Side-chain edits in a nanobody designed against a Streptomyces acyl carrier protein

The starting design was a 113-residue nanobody (VHH), modelled against one helix-and-loop face of an acyl carrier protein from Streptomyces.

Target sequence: MTTPATRPIRESLVTWLTERVAAHVRKAPEEIQPTEPMSSYGLDSIGATSLLVQIEERVGRELDANVPWEYPTIDALTDFVMQLETSDSTGAV

Starting nanobody: DVQLVESGGGLVQPGGSLRLSCAASESLSKKYAYAWYRQGPGEQRELVAVINGLGIPGYADSVKGRFTISRDNAKNMVYLLMSNLRPEDTAVYYCNRVGRRPWGQGTQVTVSS

This is the structural model for those sequences.
């Protein structure tokens, strides 16, 4: 669930992921819809693996290697990453 | 941490085949992807093949149709079957768990015309 206070953070993350996916599939970011499977734009296992590594570097920890297959759209992956970053940054006191 | 040891490299003629092996010191976890990378002289290490915990493989365009990655969890092994080898496949080949930083010694593959 996204609240108004997290909307700019979510939009920034969608943009970041879209740019990464677009680079891997050699398309402009405007051609990528966050609701469509990343594989529909030609993201293959090599690209998905590279994307996972970029996410690991961003969140600072090793992730389950199956994440890009469990969250196959930019929207789903964004929500997954937001949960990780929100948990890390808040400390959930 | 897992230790991964590469073997099976050698000198082969163009069009030849080799099977590389990667022996893990502990059981291969289905949470992790394993991959083969290669590095030619003066080049950056590049990812050439990956296999995830579900057994789904992926390949760089330069090796598609020629290389096959597999994992044998019962034997703690990852393999790279290389067919129709070309001189440009000459490199040191490394096996690793995706995202892991320590690299092994690698195994040299030389394709001589």
């Amino acid at each position: 669930m996204t609240t108004p206070a997290t909307r700019p953070i979510r939009e920034s993350l969608v943009t970041w992921l879209t740019e990464r996916v677009a680079a891997h599939v050699r398309k402009a970011p405007e051609e990528i819809q966050p609701t469509e499977p990343m594989s529909s734009y030609g993201l293959d296992s090599i690209g998905a693996t590279s994307l996972l590594v970029q996410i690991e570097e961003r969140v600072g920890r090793e992730l389950d290697a199956n994440v890009p297959w469990e969250y196959p759209t930019i929207d789903a992956l964004t929500d997954f990453v937001m949960q990780l970053e929100t948990s890390d940054s808040t400390g959930a006191v | 941490d897992v230790q991964l040891v590469e073997s099976g490299g050698g000198l082969v003629q163009p069009g030849g085949s080799l099977r590389l092996s990667c022996a893990a010191s502990e059981s291969l976890s289905k949470k992790y992807a394993y991959a083969w990378y290669r590095q030619g002289p003066g080049e950056q290490r590049e990812l050439v093949a990956v296999i995830n915990g579900l057994g789904i493989p992926g390949y760089a365009d330069s090796v598609k149709g020629r290389f096959t990655i597999s994992r044998d969890n019962a034997k703690n092994m990852v393999y790279l079957l290389m067919s129709n080898l070309r001189p440009e496949d000459t490199a040191v080949y490394y096996c690793n768990r995706v995202g892991r930083r320590p690299w092994g010694q690698g195994t040299q593959v030389t394709v001589s015309s």

Residues are numbered sequentially along each chain, not by an antibody scheme. All structures and changes in binding were computed, and none was checked by experiment.

In CDR1, Lys30 made a backbone hydrogen bond to target Asn66, and Lys31 paired backbone to backbone with target Ala65, both in a loop. Framework Leu47, CDR2 Val50 and CDR3 Val98 gathered around the target's helical Thr49, with Leu47 also against Ile46 and Val50 against Ser45. CDR2 Pro57 made a backbone hydrogen bond to target Ser45, and CDR3 Arg97 formed a salt bridge with target Glu62.

Each step edited the best design so far, called the parent sequence, and was compared with it. Edited positions always belong to the nanobody.

Step 1. Ala33 to Val in CDR1, with Gly58 to Leu in CDR2, lowered predicted affinity. Ala33 had grazed target Ala65, and Gly58 lay at the edge of target Ser45 and Ile46. The variant could not be placed reliably. Both edits added bulk, possibly where there was little room.

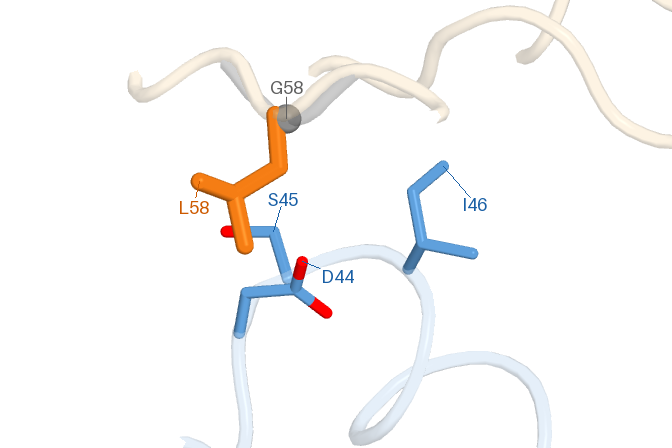
Gly58 to Leu, overlaid on the parent's pose near target Asp44, Ser45 and Ile46, with the old side chain gray, the new one orange and target residues blue. Only one of the repeated predictions is pictured each time, with dashes for its possible hydrogen bonds; a bond that most other predictions lack is treated as absent in the text.

Step 2. Leu54 to Arg in CDR2 and Arg97 to Tyr in CDR3 were together predicted to diminish binding. Leu54 had only brushed target Asn66, whereas Arg97 had paired with target Glu62. No dependable pose emerged. Uncharged tyrosine cannot form that salt bridge, a plausible cost, although Arg54 may have contributed.

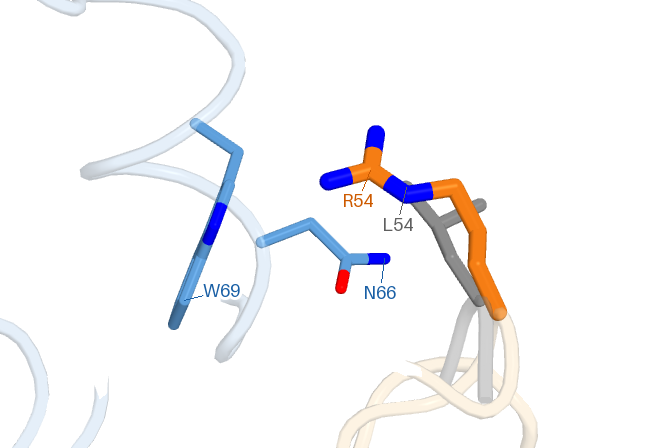
Leu54 to Arg, overlaid on the parent's pose beside target Asn66 and Trp69.

Step 3. With Asn52 to Ser in CDR2 and Val98 to Ile in CDR3, the design came out behind in the prediction. Asn52 had lightly touched target Asn66 and Trp69, and Val98 had rested on target Thr49. The new pose was uncertain, leaving it unclear whether the shorter serine or the larger isoleucine was responsible.

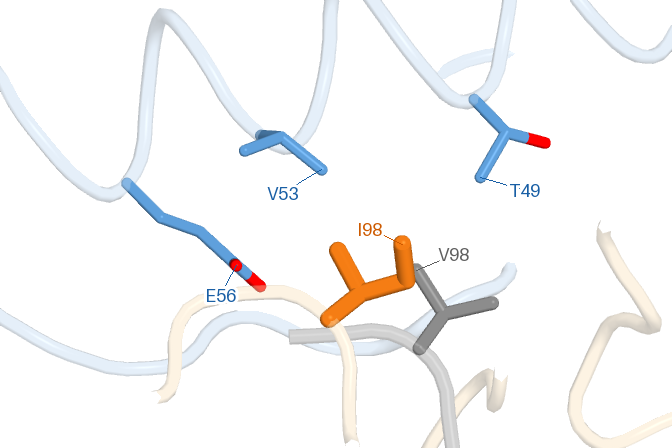
Val98 to Ile, with target Thr49, Val53 and Glu56.

Step 4. Ala33 to Val, this time with Arg97 to His, made predicted affinity fall, and the binding mode was unresolved. Histidine is shorter than arginine and mostly neutral, so it probably could not maintain the link to target Glu62. Crowding by valine near target Ala65 was also possible.

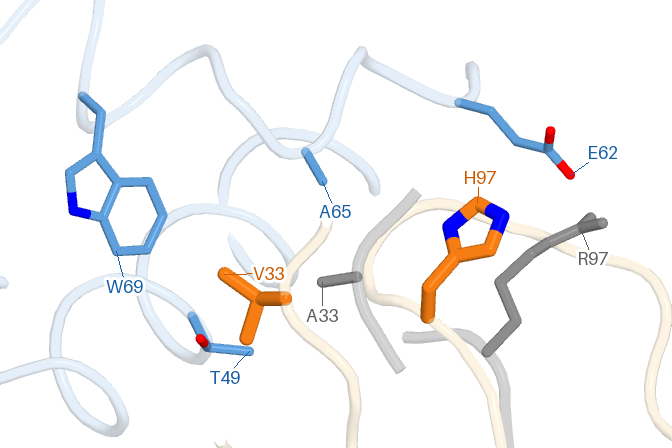
Ala33 to Val and Arg97 to His, with target Thr49, Glu62, Ala65 and Trp69.

Step 5. Two CDR2 edits, Asn52 to Arg and Leu54 to Phe, were predicted to diminish binding. Both original residues had sat at the fringe of target Asn66, with Asn52 also near Trp69. The larger pair may have fitted this surface poorly, but no trustworthy pose was available to show it. The starting design remained the parent sequence.

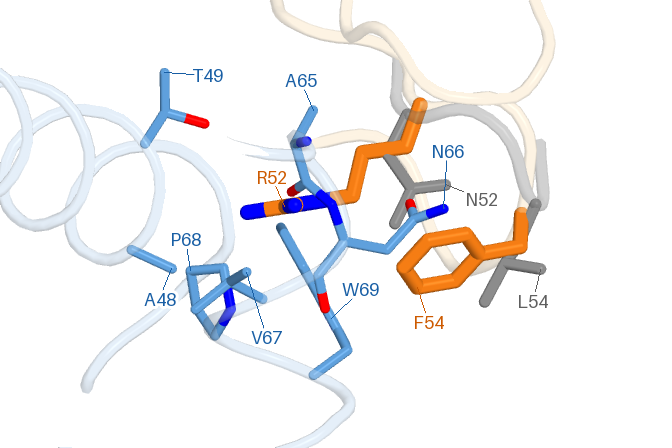
Asn52 to Arg and Leu54 to Phe, overlaid on the parent's pose near target Ala65, Asn66, Pro68 and Trp69.

Step 6. Asn52 to Ile, with Gly99 to Ala in CDR3, raised predicted affinity. Where asparagine had made only glancing contact, Ile52 packed against target Ala65 and Trp69, whose methyl group and indole ring suit a nonpolar partner. Ala99 kept the glycine's faint contact with target Glu56 and just reached Val53. The Ile52 packing was the more visible change, but the edits were not separated. Both were carried forward.

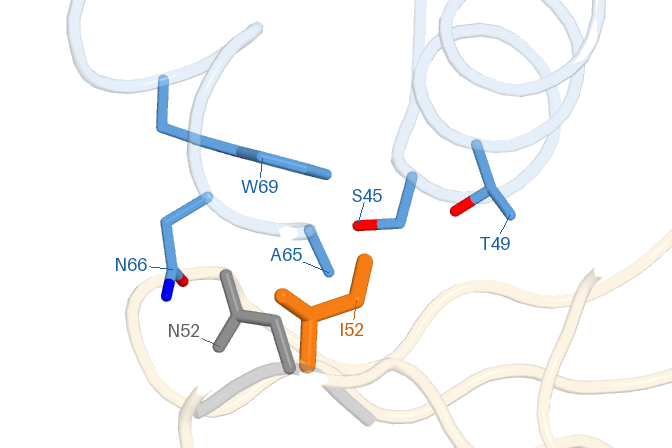
Asn52 to Ile, with target Ala65, Asn66 and Trp69.

Step 7. Ile56 to His in CDR2 and Arg100 to Lys in CDR3 were jointly predicted to boost binding. Ile56 had scarcely reached target Ser45. His56 made a backbone hydrogen bond to that serine, and both hydrogen-bonded to and packed against target Trp69. An imidazole offers a flat face and polar nitrogens, which may explain its fit beside an indole. Lys100 preserved the arginine's salt bridge with target Glu62, and Ile52 gained packing on target Asn66. The pair entered the parent sequence.

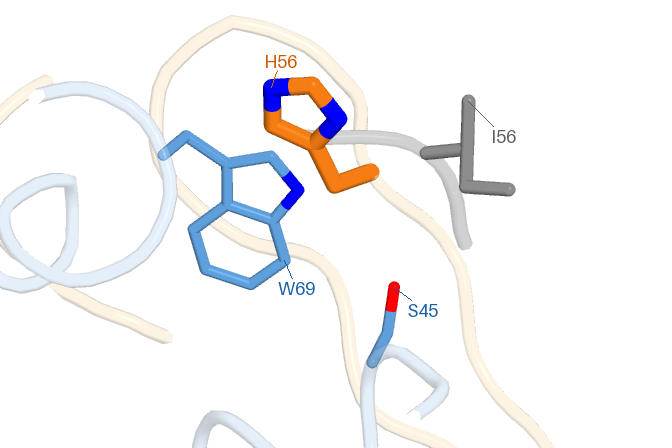
Ile56 to His, with target Ser45 and Trp69.

Step 8. After Leu54 to Ile and Tyr59 to Lys, both in CDR2, predicted affinity fell sharply. The old residues had made only marginal contact, with target Asn66 and Ile46 respectively, and the variant had no reliable pose. A charge beside nonpolar Ile46 or altered branching at position 54 might have been costly, but such slight contacts did not explain so large a loss.

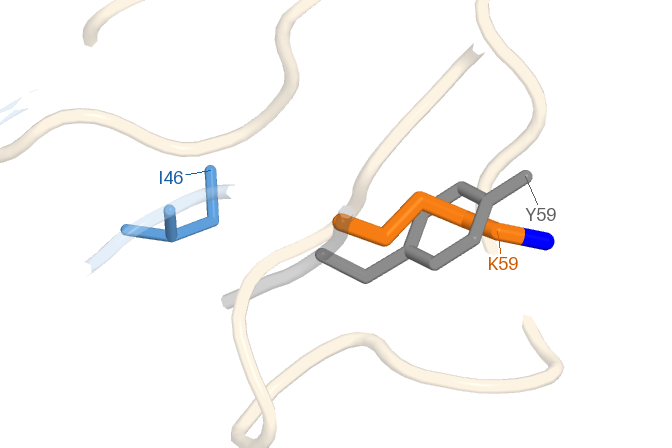
Tyr59 to Lys, beside target Ile46.

Step 9. Ala33 to Ile, made alone, came out behind in the prediction. The isoleucine packed against target Thr49 and Ala65, more than alanine had managed, and nanobody Val50 gained contact with Thr49. However, Ile52 lost its packing on target Asn66, and His56 lost both its hydrogen bond and its packing with target Trp69. Bulk at position 33 seemed to buy local contact at the expense of CDR2, consistent with the setbacks in both Val33 variants.

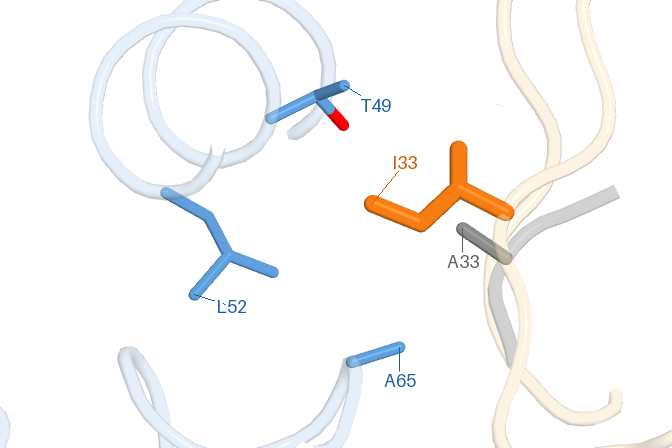
Ala33 to Ile, with target Thr49, Leu52 and Ala65.

Step 10. Lys31 to Arg in CDR1, with Ile52 to Arg, was predicted to diminish binding greatly. Lys31 had lain against target Asp64 while bonding to the backbone of Ala65, and Ile52 had covered target Ala65, Asn66 and Trp69. The model found no convincing placement. The first edit conserved charge, so the long, charged arginine on the largely nonpolar patch at position 52 was the likelier cause.

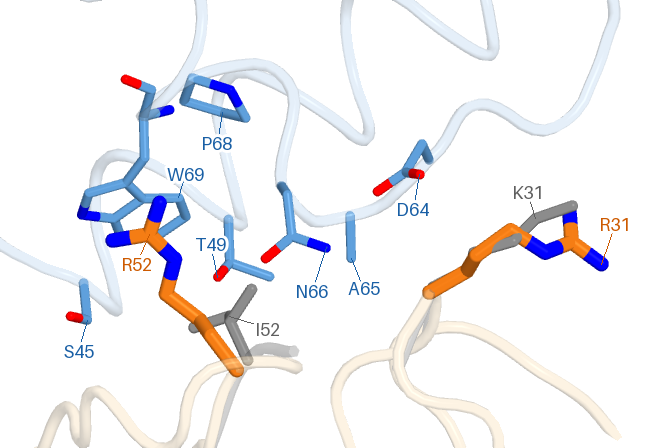
Ile52 to Arg and Lys31 to Arg, overlaid on the parent's pose near target Asp64, Ala65, Asn66 and Trp69.

Step 11. Lys31 to Asp on its own brought a large fall in predicted affinity, with no well-defined pose. The edit put a carboxylate at a position that had rested on target Asp64. Repulsion between the two acids could have unseated CDR1 and its backbone bond to target Ala65.

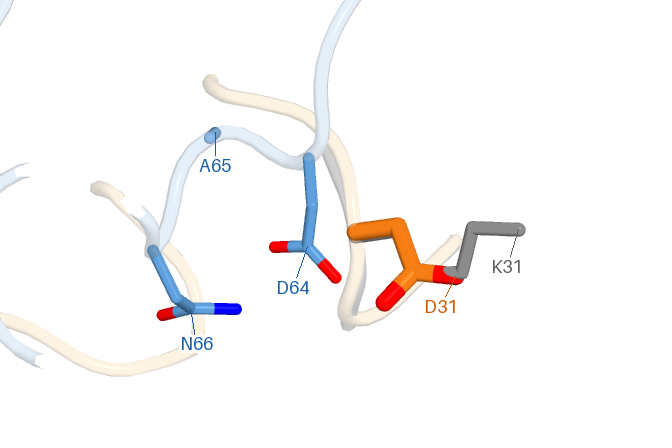
Lys31 to Asp, overlaid on the parent's pose near target Asp64, Ala65 and Asn66.

Step 12. Gly53 to Pro in CDR2 came out behind in the prediction. Glycine had skimmed target Asn66, and proline skimmed Ala65 instead. Nanobody Val50 gained packing on target Thr49, but Lys30 lost its hydrogen bond to target Asn66, Ile52 its packing there, and His56 its hydrogen bond to target Trp69. Proline restricts the backbone and may have reshaped the loop.

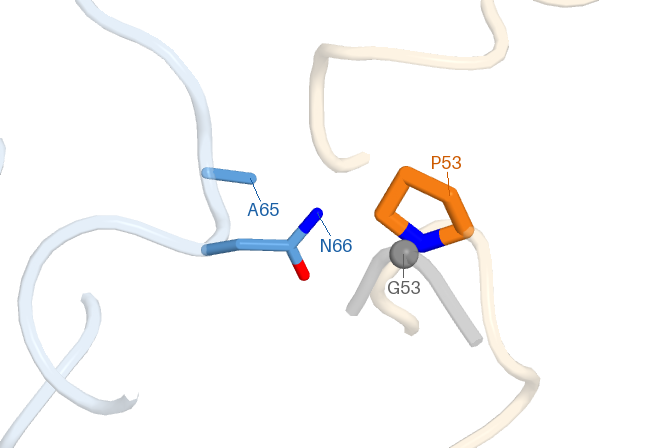
Gly53 to Pro, with target Ala65 and Asn66.

Step 13. Gly53 to Arg lowered predicted affinity steeply, and the complex could not be modelled with confidence. Since both a rigid and a long, flexible replacement fared worse, this position beside target Asn66 probably needed glycine's small size or backbone freedom.

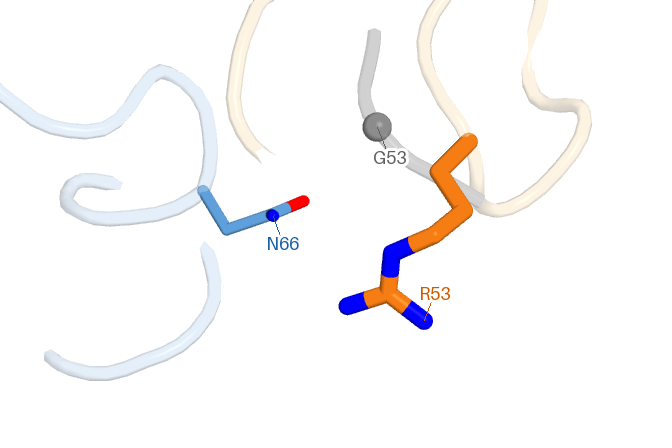
Gly53 to Arg, beside target Asn66.

Step 14. Ile52 to Gly, with Val98 to Ser, left the design far behind in the prediction. Glycine removed the side chain that had covered target Ala65, Asn66 and Trp69, and serine replaced the nonpolar group on target Thr49. No credible pose remained, and either loss of packing could have been responsible.

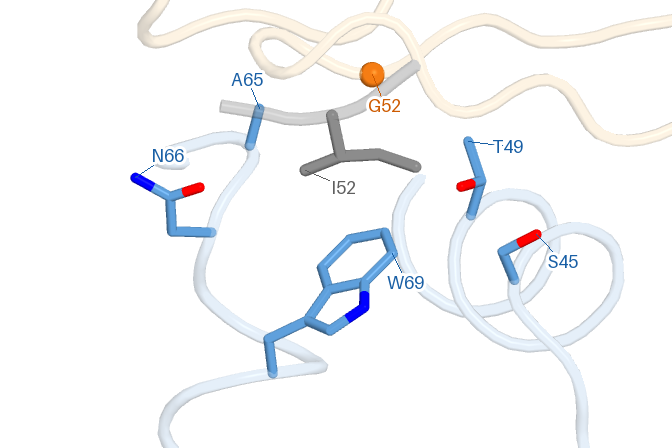
Ile52 to Gly, with target Thr49, Ala65, Asn66 and Trp69.

Step 15. Tyr59 to Leu was predicted to boost binding. Tyrosine had grazed target Ile46, and leucine made similarly light contact with Ile46 and Asp44. The clearer change was in CDR3, where Ala99 now packed against target Val53. The smaller side chain may have let the nanobody settle differently, as its own contacts hardly accounted for the gain. Leu59 joined the parent sequence.

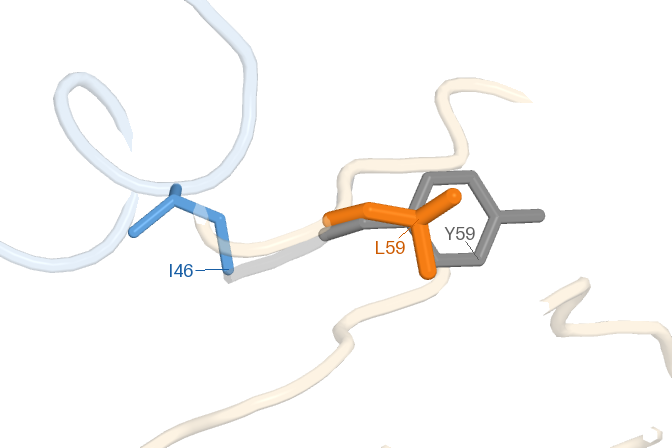
Tyr59 to Leu, beside target Ile46.

Step 16. Val98 to Thr caused predicted affinity to fall markedly. The residue shifted its packing from target Thr49 to Val53, while nanobody Tyr32 gained contact with target Glu62 and Leu47 with target Thr49. Lost were the Lys30 hydrogen bond to target Asn66, the Ala99 packing on target Val53 and the Lys100 salt bridge with target Glu62. Threonine nearly matches valine in shape, so its hydroxyl was the probable liability. With the Ile98 and Ser98 variants also behind, both size and nonpolar character may have mattered here.

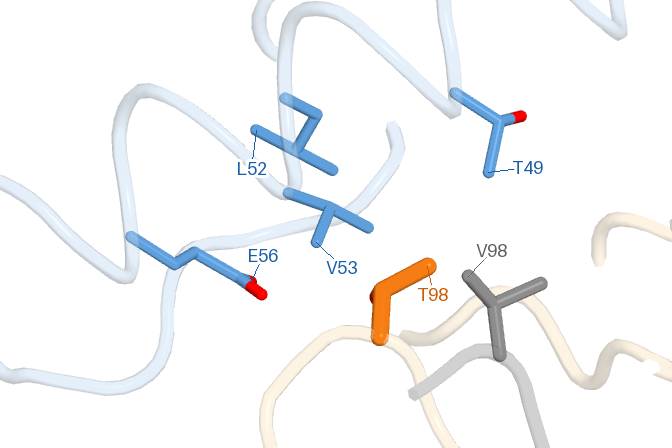
Val98 to Thr, with target Thr49, Leu52, Val53 and Glu56.

Step 17. Lys31 to Thr, with Leu59 to Val, came out ahead in the prediction. Thr31 retained the packing on target Asp64 and the backbone pairing with Ala65, so neither required a positive charge. Val59 stayed in light contact with target Asp44 and Ile46. The unchanged contacts did not explain the gain or assign it to either edit. Both were kept.

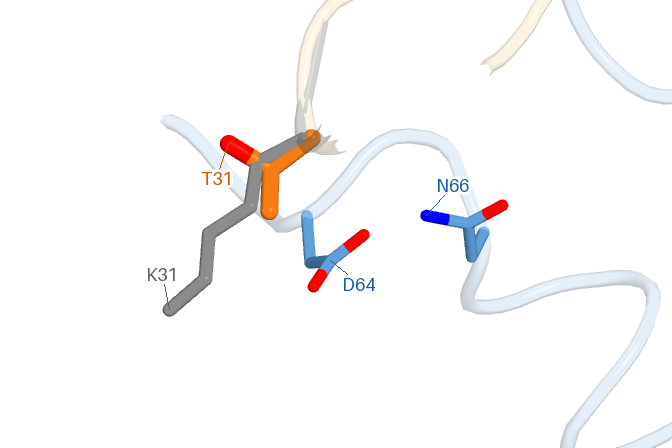
Lys31 to Thr, with target Asp64 and Asn66.

The design from step 17 was the best overall, with predicted binding far stronger than at the start and an interface modelled with moderate confidence. It carried Thr31, Ile52, His56, Val59, Ala99 and Lys100. In its framework, Lys64 formed a salt bridge with target Asp44, while Asp61 lay close to that same acid, a possible source of repulsion.

Final nanobody: DVQLVESGGGLVQPGGSLRLSCAASESLSKTYAYAWYRQGPGEQRELVAVIIGLGHPGVADSVKGRFTISRDNAKNMVYLLMSNLRPEDTAVYYCNRVAKRPWGQGTQVTVSS

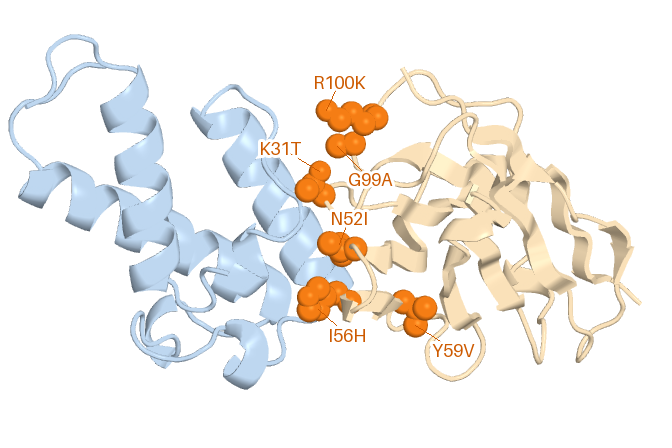
The final complex, with the target pale blue, the nanobody pale orange and side chains that differ from the start as orange spheres.

For this target, the predictions favored a nonpolar centre with polar anchors around it. The target's Ala65, Asn66 and Trp69 were best served by a branched hydrophobic residue at nanobody position 52, alongside a histidine at 56 that could both pack and hydrogen-bond with Trp69, although each arrived with a second edit. The helical stretch from target Ser45 to Val53 took compact nonpolar side chains: Leu47, Val50, Ala99 and especially Val98, with leucine or valine nearby at 59. Positive charges at 97 and 100 complemented target Glu62, while backbone hydrogen bonds tied positions 30 and 31 to the target's loop and positions 56 and 57 to its Ser45.

The predictions disfavored an acid at 31, extra bulk at 33, proline or arginine in place of Gly53, and a hydroxyl at 98. On the weaker evidence of paired edits, they also argued against arginine or very small residues at 52, replacing Leu54, and losing the charge at 97.